The target is a cupin type-2 domain-containing protein from Pseudomonadota.

Target sequence: MNTPREVLKAADIAAMEPDHSVHPLNENAVRLKRSLGDATGLTQLGFHLMTLMPGHESTEYHRHLYAEECVYVLSGTGEAIVGGQTHAIGPGDFMGFPRGGAAHTMLNTGALPLVYLVAGDRPEHDVCDYPKLGKRLYKAGADKVFVDLGTAPA

Starting minibinder: DEDDEEHTYRVLVIDLDTGNVHTVRYDKPMSRKKKRKLRRVLERIEEVFPVRFIVEEADERRRRR

Modelled complex:
């Protein structure tokens, strides 16, 4: 049984096979993820190197009531939709999403991969709103319930 | 077995902070065993968040089919 290494060199990260995933609520949210936090043994903080191919979204438009997230763009370009407003994003841009704040997602509108870091805390309990879908997720540890809220707010 | 008999259920969701009420309908029948499992999950959610779930057997309504 080996202790996770605290230091990942760039070559080690490049050699990681990314996890391919599609968001369960958004078939266009196709993500390539290298979890740097998991690879180094973090449990309370998520930290991932993400890649979105052209035309793909980062997630379903959502907000967390208890978790916080942030994004730092490394390369490529695209759009962030935050609180119903569209913002162009590119290398060096930063977005912070405090708990209970505006709903958000990103779309790779460019011709190259959109590469970014995403980080967030991992509260055991959380509520996630999906305004476009009119859904809310209640999560208590491993227990989850989706609730239909009706017409989604903007 | 009576636990295997299936019923249609709905779940009323009351947000205790806002007073808003929402309905989650289960269109597929479920056994009483599955309903009890659902109730236990909902109880754990209620322990953590200001929300109440009321699980009801769905009323017979007008049917056009």

All structures and changes in binding here are computed predictions, not laboratory measurements.

## Step 1: Y26→S

The binder substitution Y26→S leaves predicted binding about the same. At this position on the second strand, neither tyrosine nor serine keeps a lasting contact with the target. The starting sequence remains the working design.

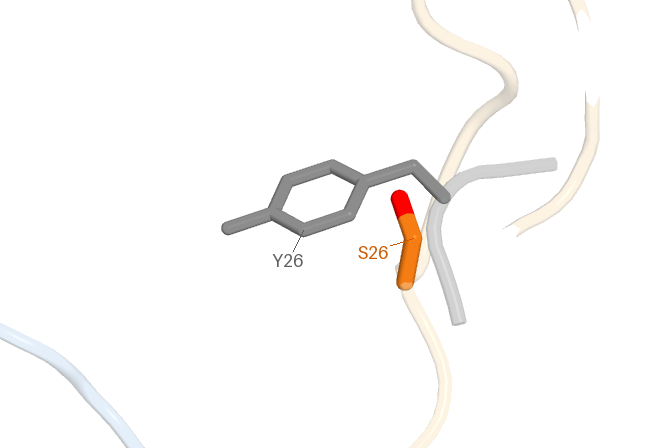
Y26→S, with the old side chain gray and the new one orange; target residues, blue in close-ups, are too distant to appear here. Throughout, dashed lines are the polar contacts of just the one model drawn; a bond that most other predictions lack is treated as absent in the text.

## Step 2: H7→G

With H7→G, the design is predicted to bind much as before. This first-strand position does not engage the target with or without its side chain, and H7 stays.

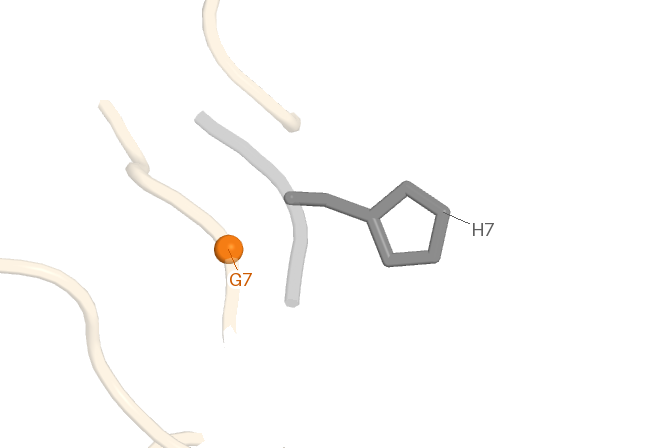
H7→G, with no target residue near enough to draw.

## Step 3: I45→R

The I45→R variant is predicted to bind worse and is dropped. From the binder's helix, I45 rests against target Y138, A140 and V145. The arginine variant cannot be placed reliably, but a long, charged side chain probably suits this largely nonpolar patch poorly.

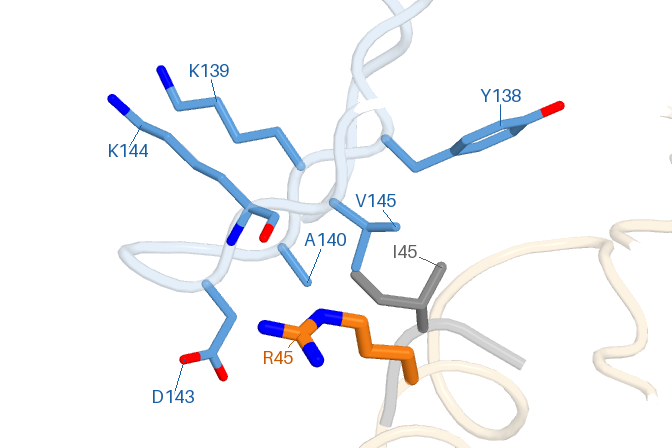
I45→R among target Y138, A140, D143 and V145.

## Step 4: I45→V

I45→V makes little difference to predicted binding. Valine keeps the branched, nonpolar character of isoleucine, which may let it serve beside target Y138, A140 and V145, although its placement is uncertain. The working design retains I45.

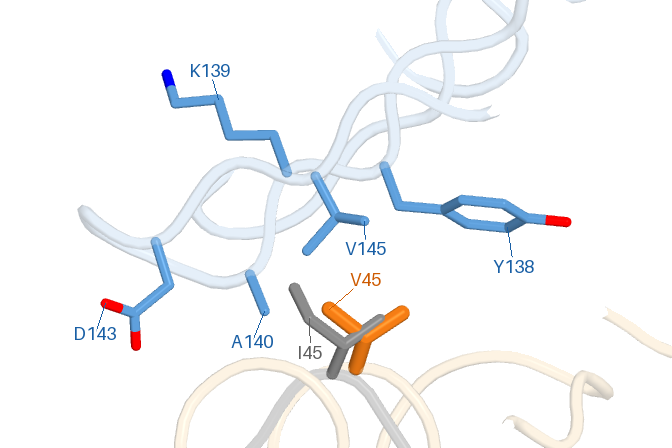
I45→V beside target Y138, A140 and V145.

## Step 5: D15→Q

After D15→Q, predicted binding is essentially unchanged. On the binder's first strand, D15 forms a salt bridge with target R136, whereas neutral glutamine only grazes target R136, Y138 and L149. The charge pair therefore seems dispensable here, but the substitution is not adopted.

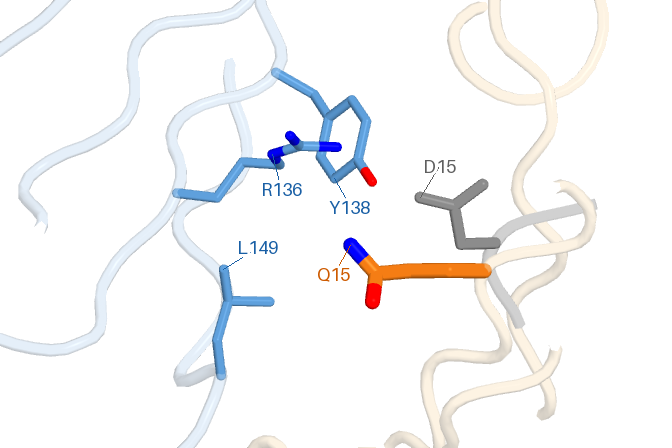
D15→Q near target R136, Y138 and L149.

## Step 6: K28→E

Reversing a charge with K28→E gives a design predicted to bind about as well. K28, on the binder's second strand, has no stable target partner, and the variant's docking is unresolved. Lysine stays.

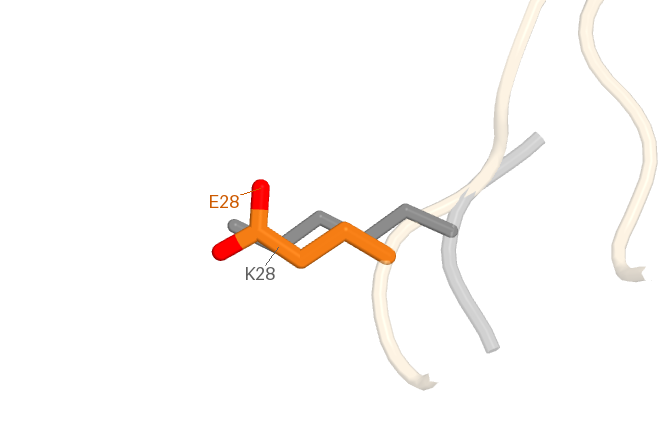
K28→E, with no target residue in drawing range.

## Step 7: E57→D

E57→D has no clear effect on predicted binding and is set aside. It shortens an acidic side chain on the binder's third strand that makes no persistent target contact. Where the variant sits is uncertain.

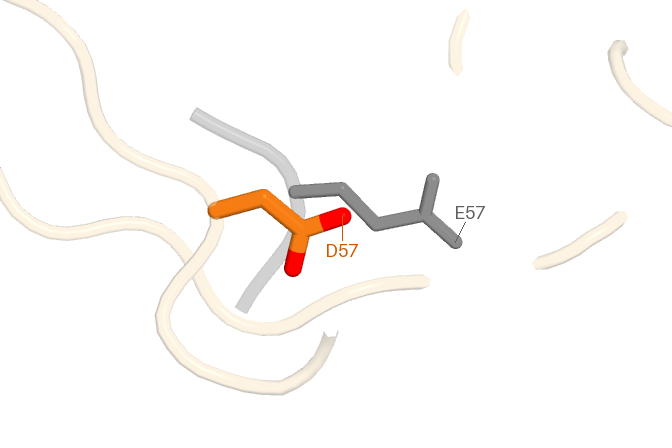
E57→D, with the target too far away to show.

## Step 8: F53→Q

With F53→Q, the design is predicted to bind worse. The phenylalanine reaches from the binder's third strand to target V145. No dependable arrangement emerges for the variant, but polar glutamine is plausibly a poor replacement for a ring covering a valine. F53 is retained.

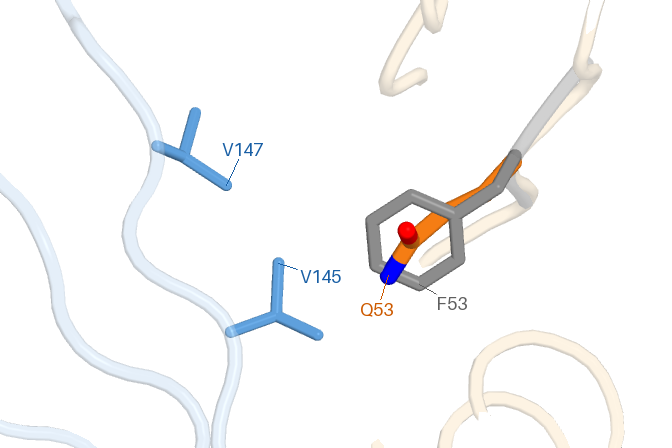
F53→Q overlaid on the earlier design's pose, with target V145 and V147.

## Step 9: D15→Y

The D15→Y variant is predicted to bind worse, so D15 stays. Tyrosine cannot form the salt bridge to target R136, but neither could the tolerated glutamine. The bulky ring is thus a likelier cause than the lost charge, though the variant's geometry is too uncertain to confirm this.

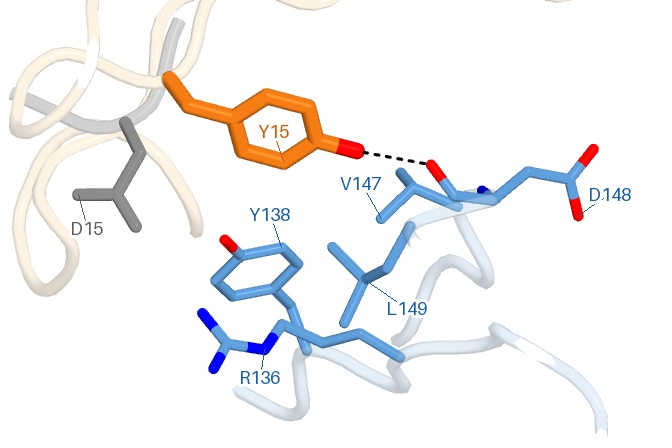
D15→Y near target R136, Y138, V147 and L149.

## Step 10: L12→Y

L12→Y yields a design predicted to bind better, which becomes the working design. On the first strand, leucine had no regular target contact, while tyrosine lies against target P153, a common pairing of aromatic and proline rings.

Elsewhere, binder T23 gains a backbone-to-backbone hydrogen bond with target D148, binder H22 meets target V147, and binder I45 meets target K144. The salt bridge from binder D15 to target R136 is lost. Closer pairing of binder and target strands may outweigh that loss.

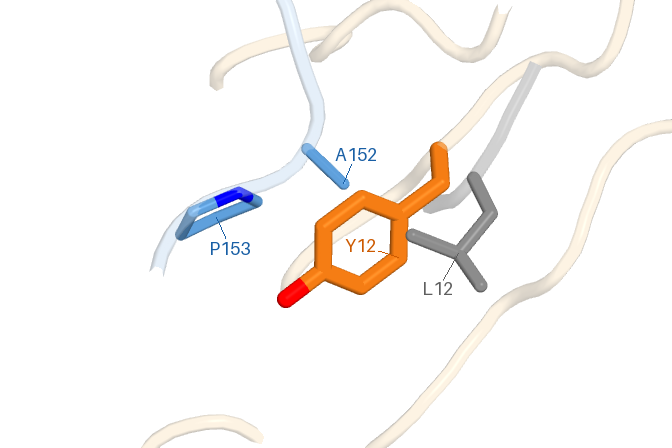
L12→Y beside target A152 and P153.

## Step 11: V41→F

After V41→F, the design is predicted to bind worse, and the substitution is discarded. V41 on the binder's helix sits against target D143. The variant has no trustworthy placement, but a large nonpolar ring could crowd that carboxylate while offering it no hydrogen bond.

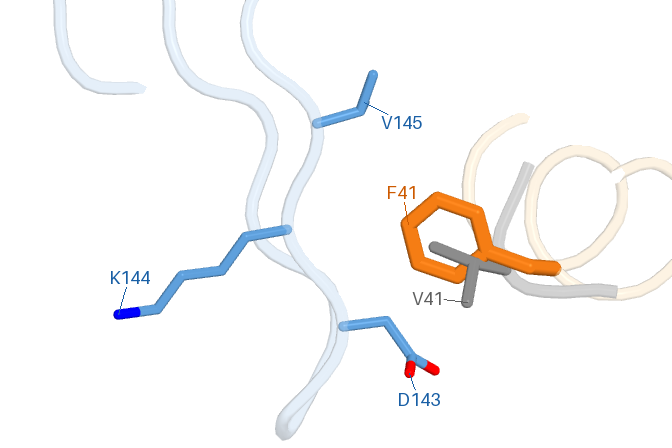
V41→F near target D143, K144 and V145.

## Step 12: V41→S

The V41→S variant is predicted to bind better and is carried forward. Serine hydrogen-bonds to target D143, which valine merely leaned on. Binder I45 also gains contact with D143 and binder V48 with target A140, while binder V24 leaves target V147. Together with the phenylalanine result, this suggests that a small polar group suits the position.

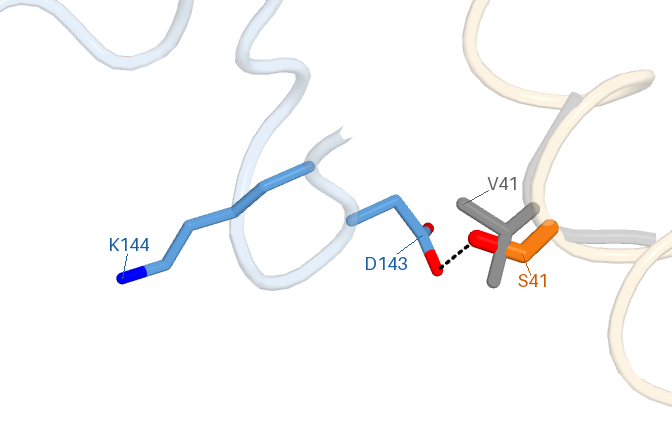
V41→S beside target D143 and K144.

## Step 13: L42→I

With L42→I, the design is predicted to bind worse. Leucine on the helix nestles against target V145, which isoleucine hardly reaches. Binder H22, V24 and I45 also lose their respective contacts with target V147, V145 and D143. The two side chains are isomers, so branching nearer the backbone probably spoils the fit. L42 stays.

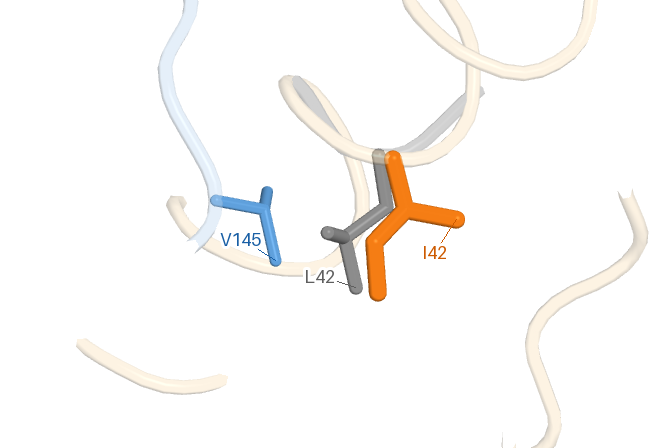
L42→I next to target V145.

## Step 14: R25→F

The R25→F variant is predicted to bind better and becomes the working design. Arginine on the second strand only brushes target D148, and phenylalanine holds no consistent target contact. The contacts do not explain the gain.

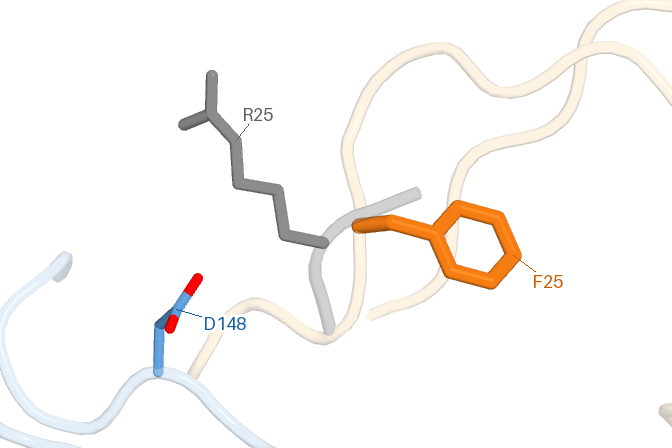
R25→F near target D148.

## Step 15: V24→W and V48→E

Together, V24→W and V48→E give a design predicted to bind far worse, and neither is kept. Binder V24, on the second strand, touches target V145, while binder V48, on the helix, touches target H125. Tryptophan may be too large, and glutamate may put charge into a packed site. The variant cannot be positioned with confidence, and neither substitution is tested alone, so their shares are unknown.

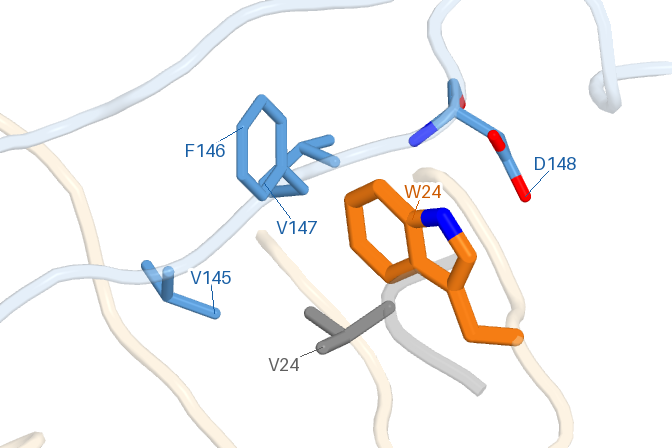
V24→W overlaid on the earlier design's pose, with target V145, F146, V147 and D148.

## Step 16: Y26→S

Repeated on the current working design, Y26→S is predicted to bind better and is adopted. Again, neither residue steadily engages the target, so the contacts offer no explanation. The contrast with step 1 suggests that a substitution's effect can depend on the surrounding sequence.

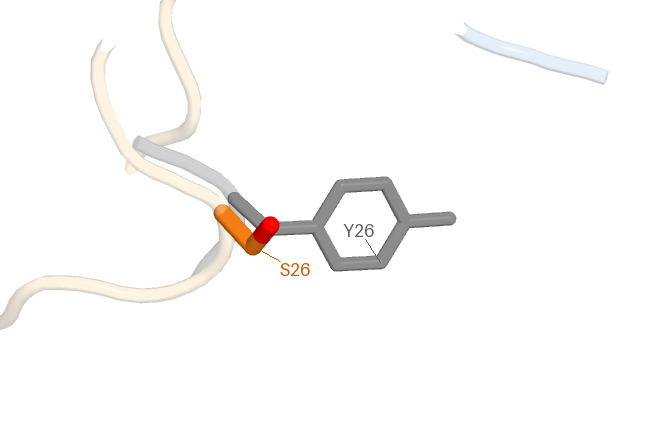
Y26→S, with no target residue close enough to appear.

## Step 17: V13→S and F49→L

With V13→S and F49→L, the design is predicted to bind better, and both enter the working design. On the first strand, S13 keeps valine's contact with target V147. In the loop after the helix, L49 keeps phenylalanine's contacts with target Y66, H125, V127 and Y138 but gives up D126 and K139.

Binder D15 regains its salt bridge to target R136, and binder V48 parts from target A140. Smaller side chains may let the binder settle differently, but neither substitution can be credited alone.

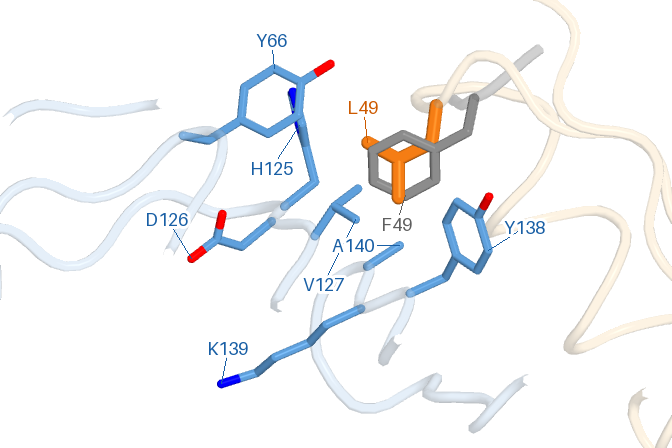
F49→L among target Y66, H125, D126, V127, Y138 and K139.

## Step 18: H7→G

Tried again, H7→G leaves predicted binding about level. As before, neither residue forms a lasting target contact, and H7 stays.

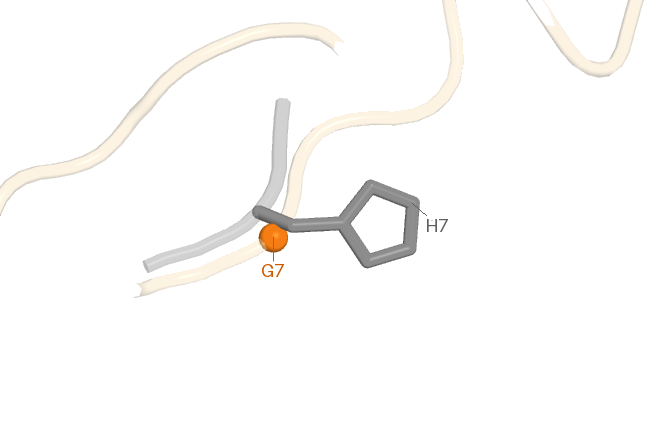
H7→G, with no target residue nearby to draw.

## The resulting design

The best design comes from step 17 and is predicted to bind far better than the start, with a confidently modelled interface. It carries L12→Y, V13→S, R25→F, Y26→S, V41→S and F49→L.

Final sequence: DEDDEEHTYRVYSIDLDTGNVHTVFSDKPMSRKKKRKLRRSLERIEEVLPVRFIVEEADERRRRR

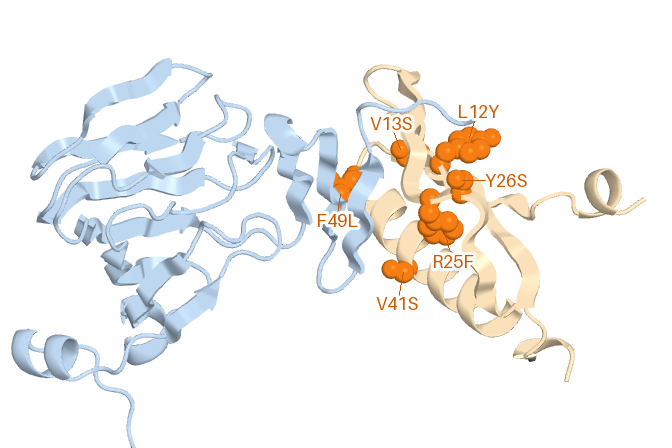
The whole final complex, with the target pale blue, the binder pale orange and side chains that differ from the start as orange spheres.

## What this target wants

The predictions favor nonpolar cover over target Y138 and V145. Binder V24, L42, I45 and F53 gather on V145, while binder L49, V51 and F53 cover Y138. Binder V48 and L49 extend this surface to target H125. Shape appears to matter at position 42, where leucine is preferred, while position 45 tolerates valine.

Around that core, they favor a small hydrogen-bond donor at binder position 41 facing target D143, which also forms a salt bridge with binder R44. They also favor tyrosine at binder position 12 against target P153, accompanied by backbone pairing of binder T23 with target D148 and by binder H22 lying on target V147 and L149. The salt bridge from binder D15 to target R136 appears optional. Binder F25 and S26 are favored for reasons the contacts do not reveal.

On the binder, the predictions argue against aromatic bulk at 15 or 41, isoleucine at 42, arginine at 45, glutamine at 53, and tryptophan at 24 combined with glutamate at 48.